A phenylalanine on a loop between helices was the most distinctive residue of the site, an aromatic ring with lysines and a glutamate nearby. The target was a bacteriocin immunity protein from Companilactobacillus, possibly a single domain of it, and the binder was a helical minibinder of 94 residues. Every structure and outcome described here was predicted by a model, and none was measured.

Target sequence: MNKLETENNIKKSQELIKALEDLLIKRDDYKTNSGLQDITDVLEQVNKTVAKNKYPERLISKLVSYIYSMGPANKIFFPKDQESLINDLGVIGQKAGNAGLYYASFDTKADFFKGL

Starting binder sequence: SKREKERRVREAAEKLMKRGIDENQAIYGAHQLYALKEAAYEGGGFAEFVAKLKEEEKDDPKMLEIIEVVERDLKKAKTKEEADKAFLKALEEI

A model of the two together, with the target as the first chain:
């Protein structure tokens, strides 16, 4: 993957992360659902670090795996506008290749930060 | 265990992809089905969880059919062991 493609992936990821964070914060259950708050904490950290990461698409793959594991485990249902943003991030993460991270399970945000 | 959850999610996602569901949607759907298995024995909320899944997937007949198969097998389960067995049975049926 060339440097221009990687730079475009970084910029798109940051746009998608910000859009998703904005939608999650506006949810009526945001202030009472620690799972949602953990997801936005992870989104914020990835947004700050993805441009400096050696393998940005791999980090986005990990982010999507985190959301897909934590959301259903905490009975969080993502409406189509939120799901579409997560899916678009997933497309970027797929460019990292067939790493096993898509199937990864996370119990806490600390599990996510261990590999950061 | 975390390893067992990851294995079951992978198996479910592979079944969904064989039915033509996109990889990202299949992985998300697999996590949703696994969470539904957990709800079957954790006391309350199973019927509500199924209803929300069906509403979100109302325009996706492939996913609705899969949800109905998994619901049918899981709704009989009362223990973790029964739910685990029902989940594996449902994966063989989809």
């Amino acid at each position: 993957m060339n440097k221009l493609e990687t730079e475009n992936n970084i910029k798109k990821s940051q746009e998608l992360i910000k859009a998703l964070e904005d939608l999650l914060i506006k949810r009526d259950d945001y202030k009472t659902n620690s799972g949602l708050q953990d997801i936005t904490d992870v989104l914020e950290q990835v947004n700050k670090t993805v441009a400096k990461n050696k393998y940005p698409e791999r980090l986005i793959s990990k982010l999507v795996s985190y959301i897909y594991s934590m959301g259903p485990a905490n009975k969080i249902f993502f409406p189509k506008d939120q799901e579409s943003l997560i899916n678009d991030l997933g497309v970027i993460g797929q460019k990292a290749g067939n790493a096993g991270l898509y199937y990864a399970s996370f119990d806490t945000k600390a599990d996510f930060f261990k590999g950061l | 265990s975390k390893r067992e959850k990851e294995r079951r999610v992978r198996e479910a996602a592979e079944k969904l992809m064989k039915r033509g569901i996109d990889e990202n949607q299949a992985i998300y759907g697999a996590h949703q089905l696994y969470a539904l298995k957990e709800a079957a024995y954790e006391g309350g909320g199973f019927a509500e969880f199924v209803a929300k899944l069906k509403e979100e997937e109302k325009d996706d007949p492939k996913m609705l059919e899969i949800i109905e198969v998994v619901e049918r097998d899981l709704k009989k389960a009362k223990t973790k062991e029964e739910a685990d067995k029902a989940f594996l049975k449902a994966l063989e049926e989809i």

In the starting model, the binder's third helix gathered around that ring, the target's Phe77. Its second helix lay across the target's Tyr68 and Pro72 and reached Glu83 and Gln94, while its first helix met the target's Tyr103, Ala104 and Ser105. Each candidate carried one swap in the binder and was compared with the parent, meaning the best design up to that point.

Swapping alanine 35 to histidine left the parent's predicted affinity intact. The alanine, in the second helix, had rested on the target's Pro72, and the larger ring reached Ala73 as well. The binder's Gln32 lost its own contact with Pro72, so the swap may simply have traded one small contact for another. The starting design remained the parent.

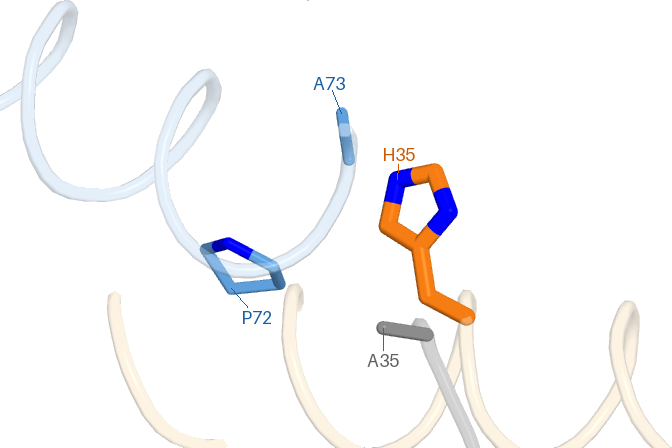
Alanine 35 to histidine beside the target's Pro72 and Ala73, with the old side chain in gray, the new one in orange and target residues in blue. Only one of the repeated predictions is pictured each time, with dashes for its possible hydrogen bonds; some don't hold up in repeat predictions, and the text doesn't count them.

Against the target, glycine 45 to glutamate made for an unchanged binder in the predictions. This loop glycine had no lasting contact, whereas the glutamate lay against the target's Lys75 and formed a salt bridge with it. Charge pairs at the edge of an interface compete with water and often yield little, which may have applied here. The swap was not kept.

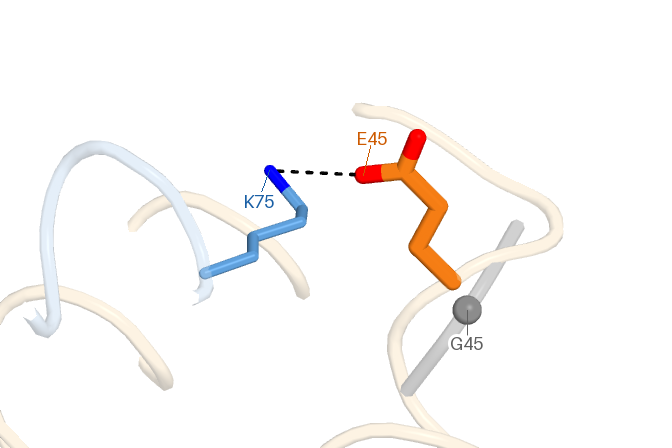
Glycine 45 to glutamate, with the target's Lys75.

Following valine 69 to isoleucine, the modelled complex was equally stable. Neither side chain, in the fourth helix, made steady contact with the target. Elsewhere the binder's Glu23 picked up the target's Leu101, while its Asn24 lost a hydrogen bond to Gln94 and its Ile27 came away from Tyr102. These indirect shifts had no clear net effect, and the parent stood.

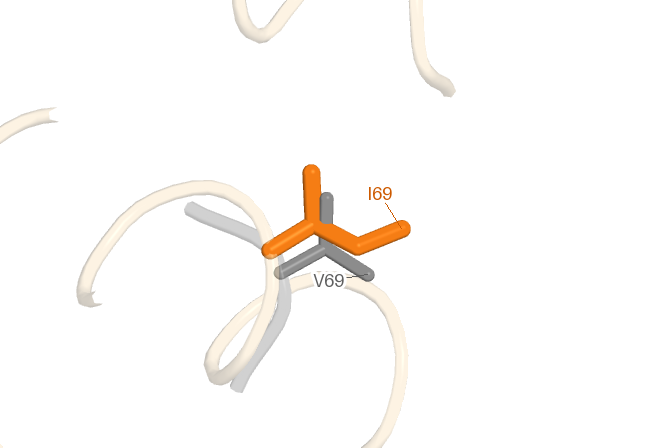
Valine 69 to isoleucine, with no target residue near enough to be drawn.

When leucine 53 to methionine was introduced, the predicted verdict for binding was no change. Both hydrophobic side chains sat against the target's Phe77 from the third helix, and the candidate added a hydrogen bond from the backbone of the binder's Gly44 to the target's Lys75. The ring seemed equally well served by a branched or a flexible neighbour, and leucine stayed.

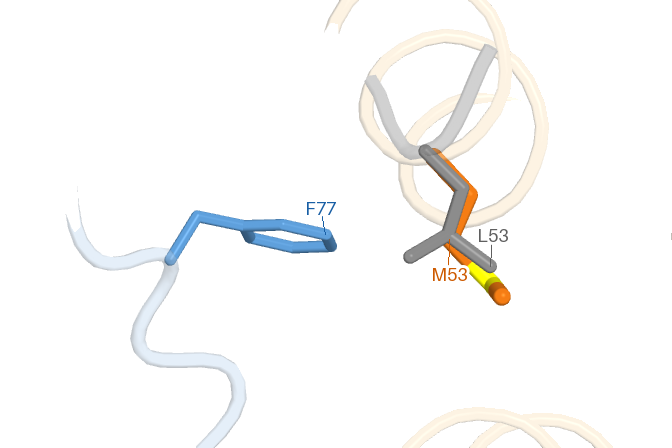
Leucine 53 to methionine, next to the target's Phe77.

The computed binding call for glutamate 56 to arginine was no change. The glutamate, also in the third helix, had touched the target's Phe77 but sat close to the like charge of its Glu83. Arginine kept the ring contact, formed a salt bridge with Glu83 and hydrogen bonded to the backbone of the target's Phe78. The contacts looked more favorable and did not explain the flat result. The swap was set aside.

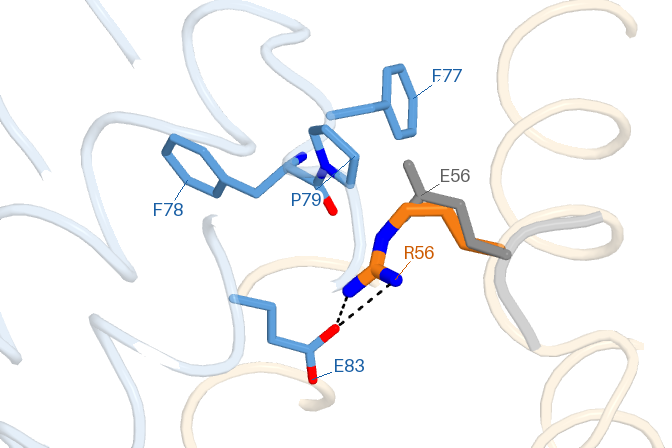
Glutamate 56 to arginine among the target's Phe77, Phe78, Pro79 and Glu83.

Glutamate 56 to tyrosine neither helped nor hurt predicted binding. The tyrosine removed the charge clash, spread over the target's Phe77, Phe78, Pro79 and Glu83, and hydrogen bonded to both Glu83 and the Phe78 backbone. Meanwhile the binder's Ile27 lost touch with the target's Tyr68. Fitting a bulky ring may have cost as much as its contacts returned, and the parent was unchanged.

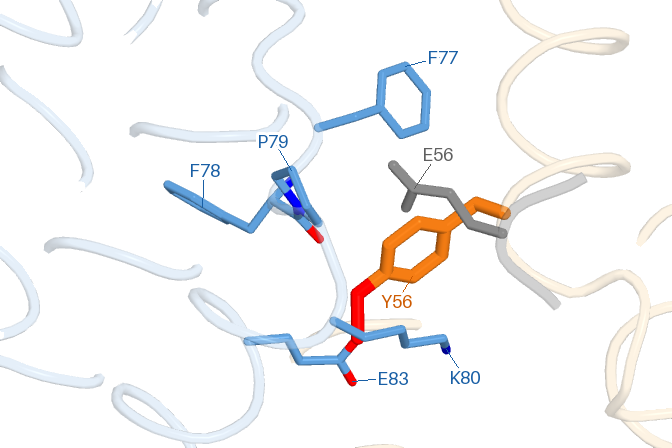
Glutamate 56 to tyrosine, with the target's Phe77, Phe78, Pro79, Lys80 and Glu83.

With histidine 31 to leucine, predicted affinity fell far below the parent's. The histidine, midway along the second helix, had nestled against the target's Tyr68, Ser69 and Pro72. With leucine there, the model could not place the binder reliably, so there were no new contacts to compare. Leucine has neither a flat ring nor polar atoms, and either might have mattered. The candidate was dropped.

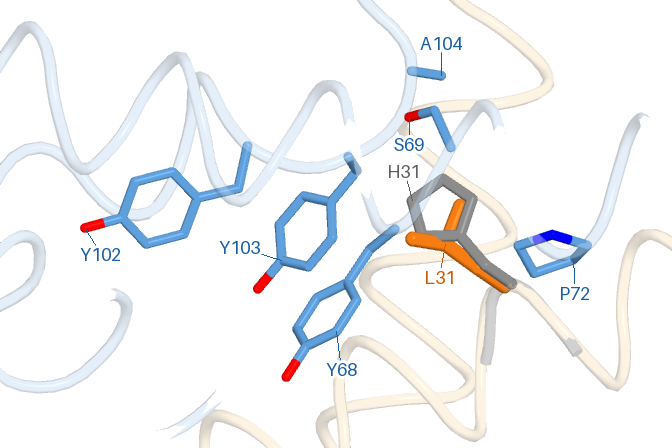
Histidine 31 to leucine, near the target's Tyr68, Ser69, Pro72 and Tyr103.

Histidine 31 to valine made for a far worse predicted binder. Again no trustworthy arrangement of the complex emerged. Valine is shorter than leucine and less suited to a helix, but the shared result suggested that the loss of histidine was the main problem, and that an aliphatic group was no substitute against the target's Tyr68, Ser69 and Pro72. Histidine was retained.

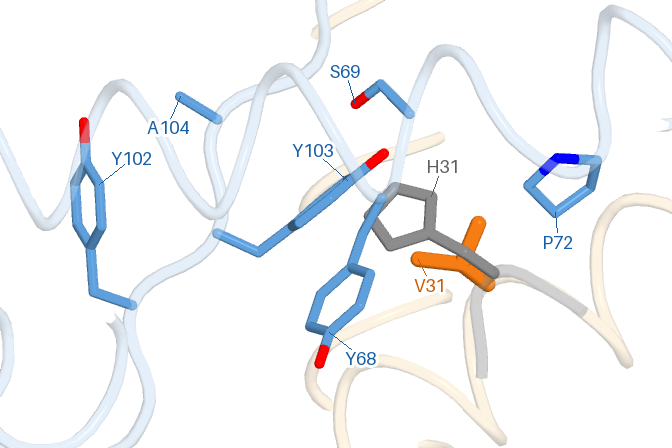
Histidine 31 to valine, near the target's Tyr68, Ser69, Pro72 and Tyr103.

After glutamate 6 to arginine, the complex was computed to be about as stable as before. In the first helix, the glutamate had touched the target's Ala104 and Ser105 and hydrogen bonded to the Ser105 backbone. Arginine gave up that bond and lay along Tyr103 and Ala104, while the binder's Lys2 shifted from the target's Ser105 to Asp107. This end of the interface apparently accepted either charge, and the swap was not taken up.

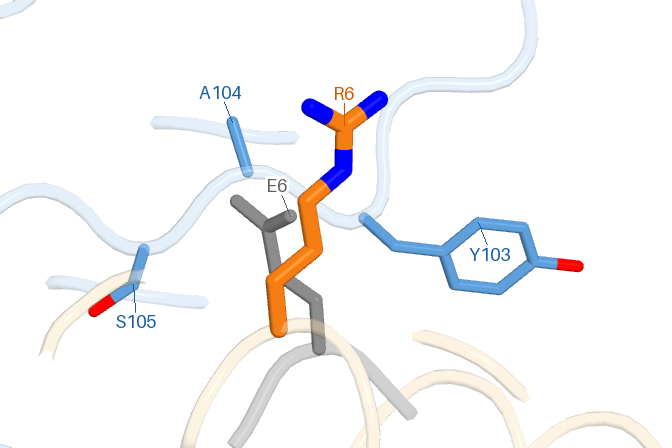
Glutamate 6 to arginine, beside the target's Tyr103, Ala104 and Ser105.

For glutamate 56 to asparagine, the predicted verdict was improvement. The negative charge near the target's Glu83 disappeared along with the Phe77 contact. The asparagine hydrogen bonded to the backbone of the target's Phe78, and its own backbone bonded to the target's Lys80. Arginine and tyrosine had also relieved the clash and reached Phe78, so those features alone could not account for the gain. A short, neutral amide may have made the bond without crowding the loop or tying down a long side chain. This candidate became the parent.

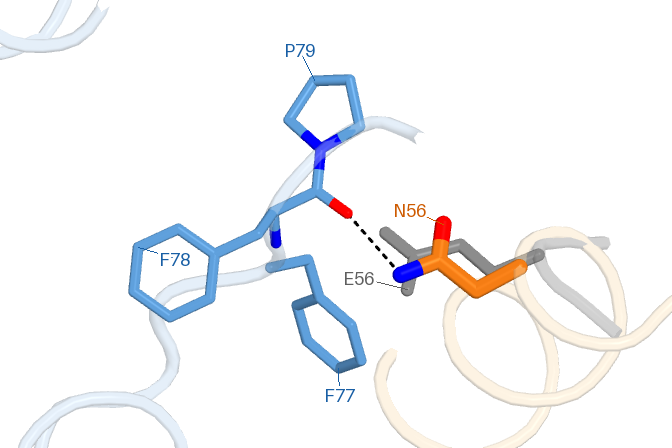
Glutamate 56 to asparagine, against the target's Phe77, Phe78 and Pro79.

The modelled binding call for asparagine 24 to alanine was a loss. In the new parent this asparagine, near the start of the second helix, had fitted against the target's Tyr68, Gly90 and Gln94 and hydrogen bonded to the Gly90 backbone. Alanine only grazed Tyr68 and Asn87, and the binder's Asn56 also lost its bond to the target's Phe78. A glycine leaves the backbone of a helix accessible, and a methyl group was probably too short and too nonpolar to use that opening. Asparagine stayed.

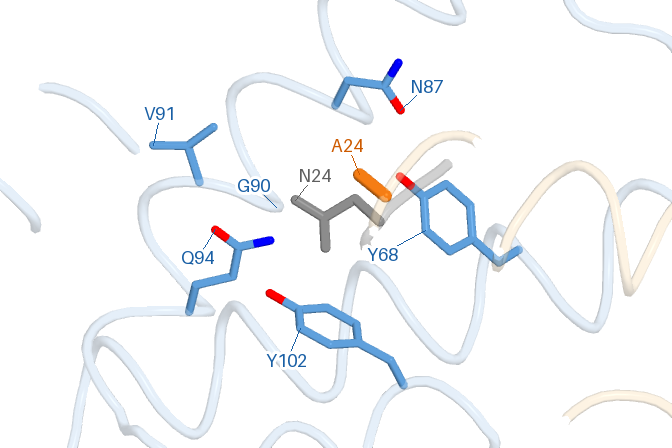
Asparagine 24 to alanine, with the target's Tyr68, Asn87, Gly90 and Gln94.

Binding was modelled for tyrosine 28 to tryptophan, which hurt it. The tyrosine, in the second helix, had sat among the target's Tyr68, Pro72, Phe78 and Glu83. Tryptophan kept those partners and hydrogen bonded to Glu83, while the binder's His31 gained a bond to the target's Tyr102 backbone and its Asn56 touched Lys80. However, the binder's His31 and Gln32 both left Pro72, and its Lys5 left Ser105. The larger ring may have nudged the helix out of its seat, and the swap was discarded.

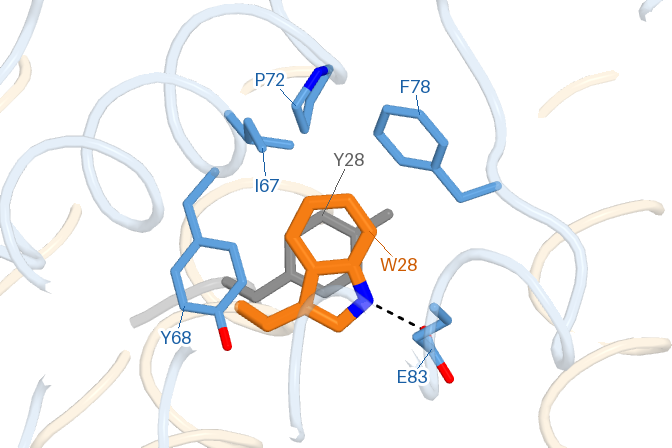
Tyrosine 28 to tryptophan, among the target's Tyr68, Pro72, Phe78 and Glu83.

With glutamine 25 to serine, predicted affinity rose far above the parent's. The glutamine, in the second helix, had only brushed the target's Glu83 and Asn87 in the parent, whereas serine hydrogen bonded to both. Salt bridges also appeared from the binder's Lys2 to the target's Asp107 and from the binder's Asp60 to the target's Lys80, although the binder's Ile27 lost Tyr68. A small hydroxyl probably suited this polar spot better than a long, mobile amide. The candidate, now carrying Ser25 and Asn56, became the parent.

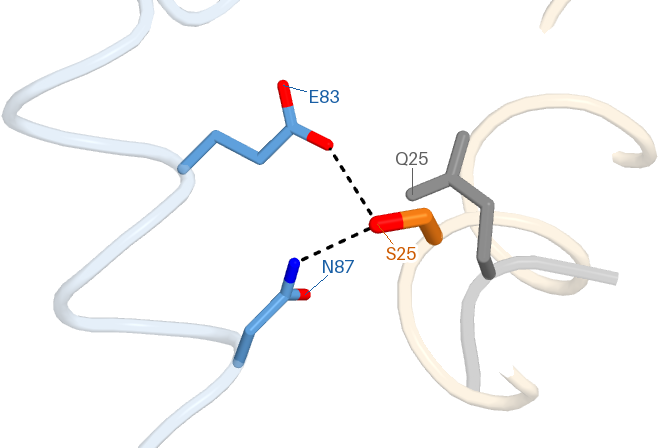
Glutamine 25 to serine, facing the target's Glu83 and Asn87.

Lysine 52 to alanine made for an essentially unchanged binder in the model. Alanine still touched the target's Phe77 from the third helix, which suggested that the lysine's length and charge had added little. The binder's Glu6 gained contact with the target's Ser105, and its Lys2 lost the salt bridge to Asp107. The swap was not carried forward.

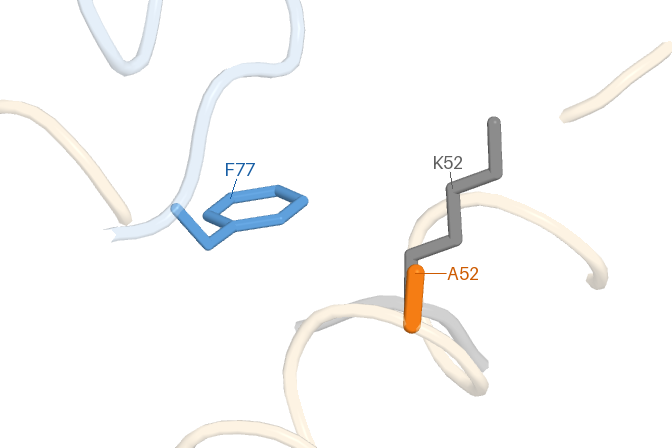
Lysine 52 to alanine, next to the target's Phe77.

Following alanine 35 to histidine, this time in the current parent, the predicted complex was equally stable. Histidine again extended the contact from the target's Pro72 to Ala73. The salt bridges from the binder's Lys2 to the target's Asp107 and from its Asp60 to Lys80 both vanished, hinting that they had not been the main source of the gain with Ser25. Alanine remained.

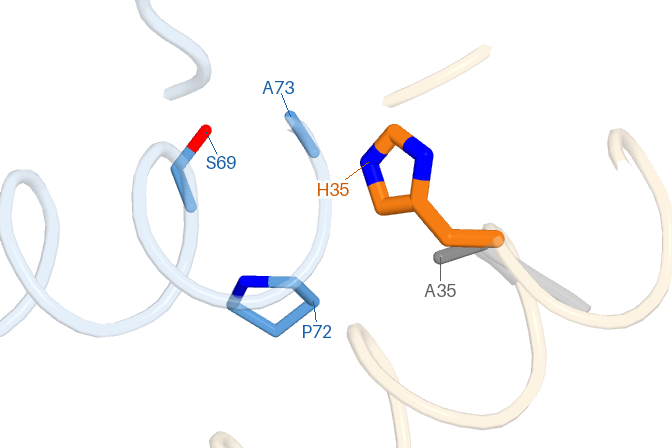
Alanine 35 to histidine, beside the target's Ser69, Pro72 and Ala73.

When glutamate 23 to serine was introduced, the expected effect on binding was no change. Both residues, at the start of the second helix, hydrogen bonded to the target's Gln94. That neutral amide evidently did not need a charged partner, and the parent was kept.

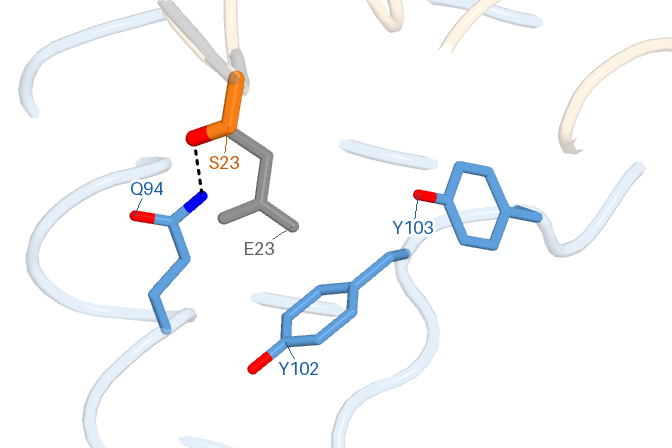
Glutamate 23 to serine, with the target's Gln94, Tyr102 and Tyr103.

The best design overall carried two swaps, glutamate 56 to asparagine and glutamine 25 to serine. It was predicted to bind far better than the starting design, and its interface was modelled with confidence.

Final binder sequence: SKREKERRVREAAEKLMKRGIDENSAIYGAHQLYALKEAAYEGGGFAEFVAKLKENEKDDPKMLEIIEVVERDLKKAKTKEEADKAFLKALEEI

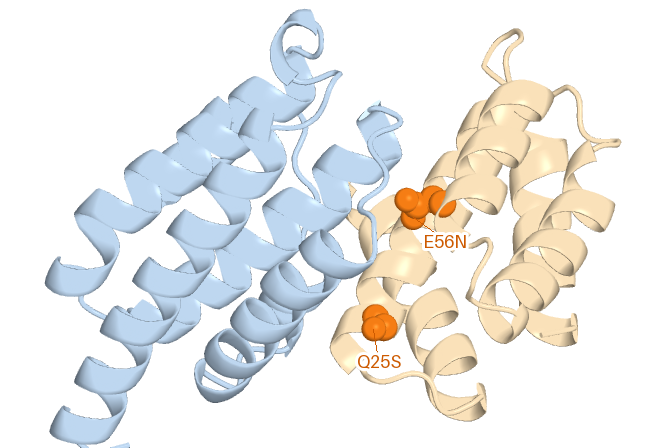
The whole final complex, with the target in pale blue, the binder in pale orange and the side chains that differ from the start as orange spheres.

The predictions favored a binder anchored by its second helix, with His31 against the target's Tyr68, Ser69 and Pro72, and Tyr28 among its Tyr68, Pro72, Phe78 and Glu83. Around those rings they favored compact polar side chains: Asn24 by the target's Gly90, Ser25 bonding to its Glu83 and Asn87, and Asn56 bonding to its Phe78 backbone. The binder's Phe49, Lys52 and Leu53 covered the target's Phe77, and its Ile27 lay on Tyr102 and Tyr103. Binder positions 6, 23, 35, 45, 52, 53 and 69 tolerated the swaps tried, and extra contacts or charge pairs did not by themselves improve predicted binding. The changes to avoid were leucine or valine at 31, tryptophan at 28 and alanine at 24.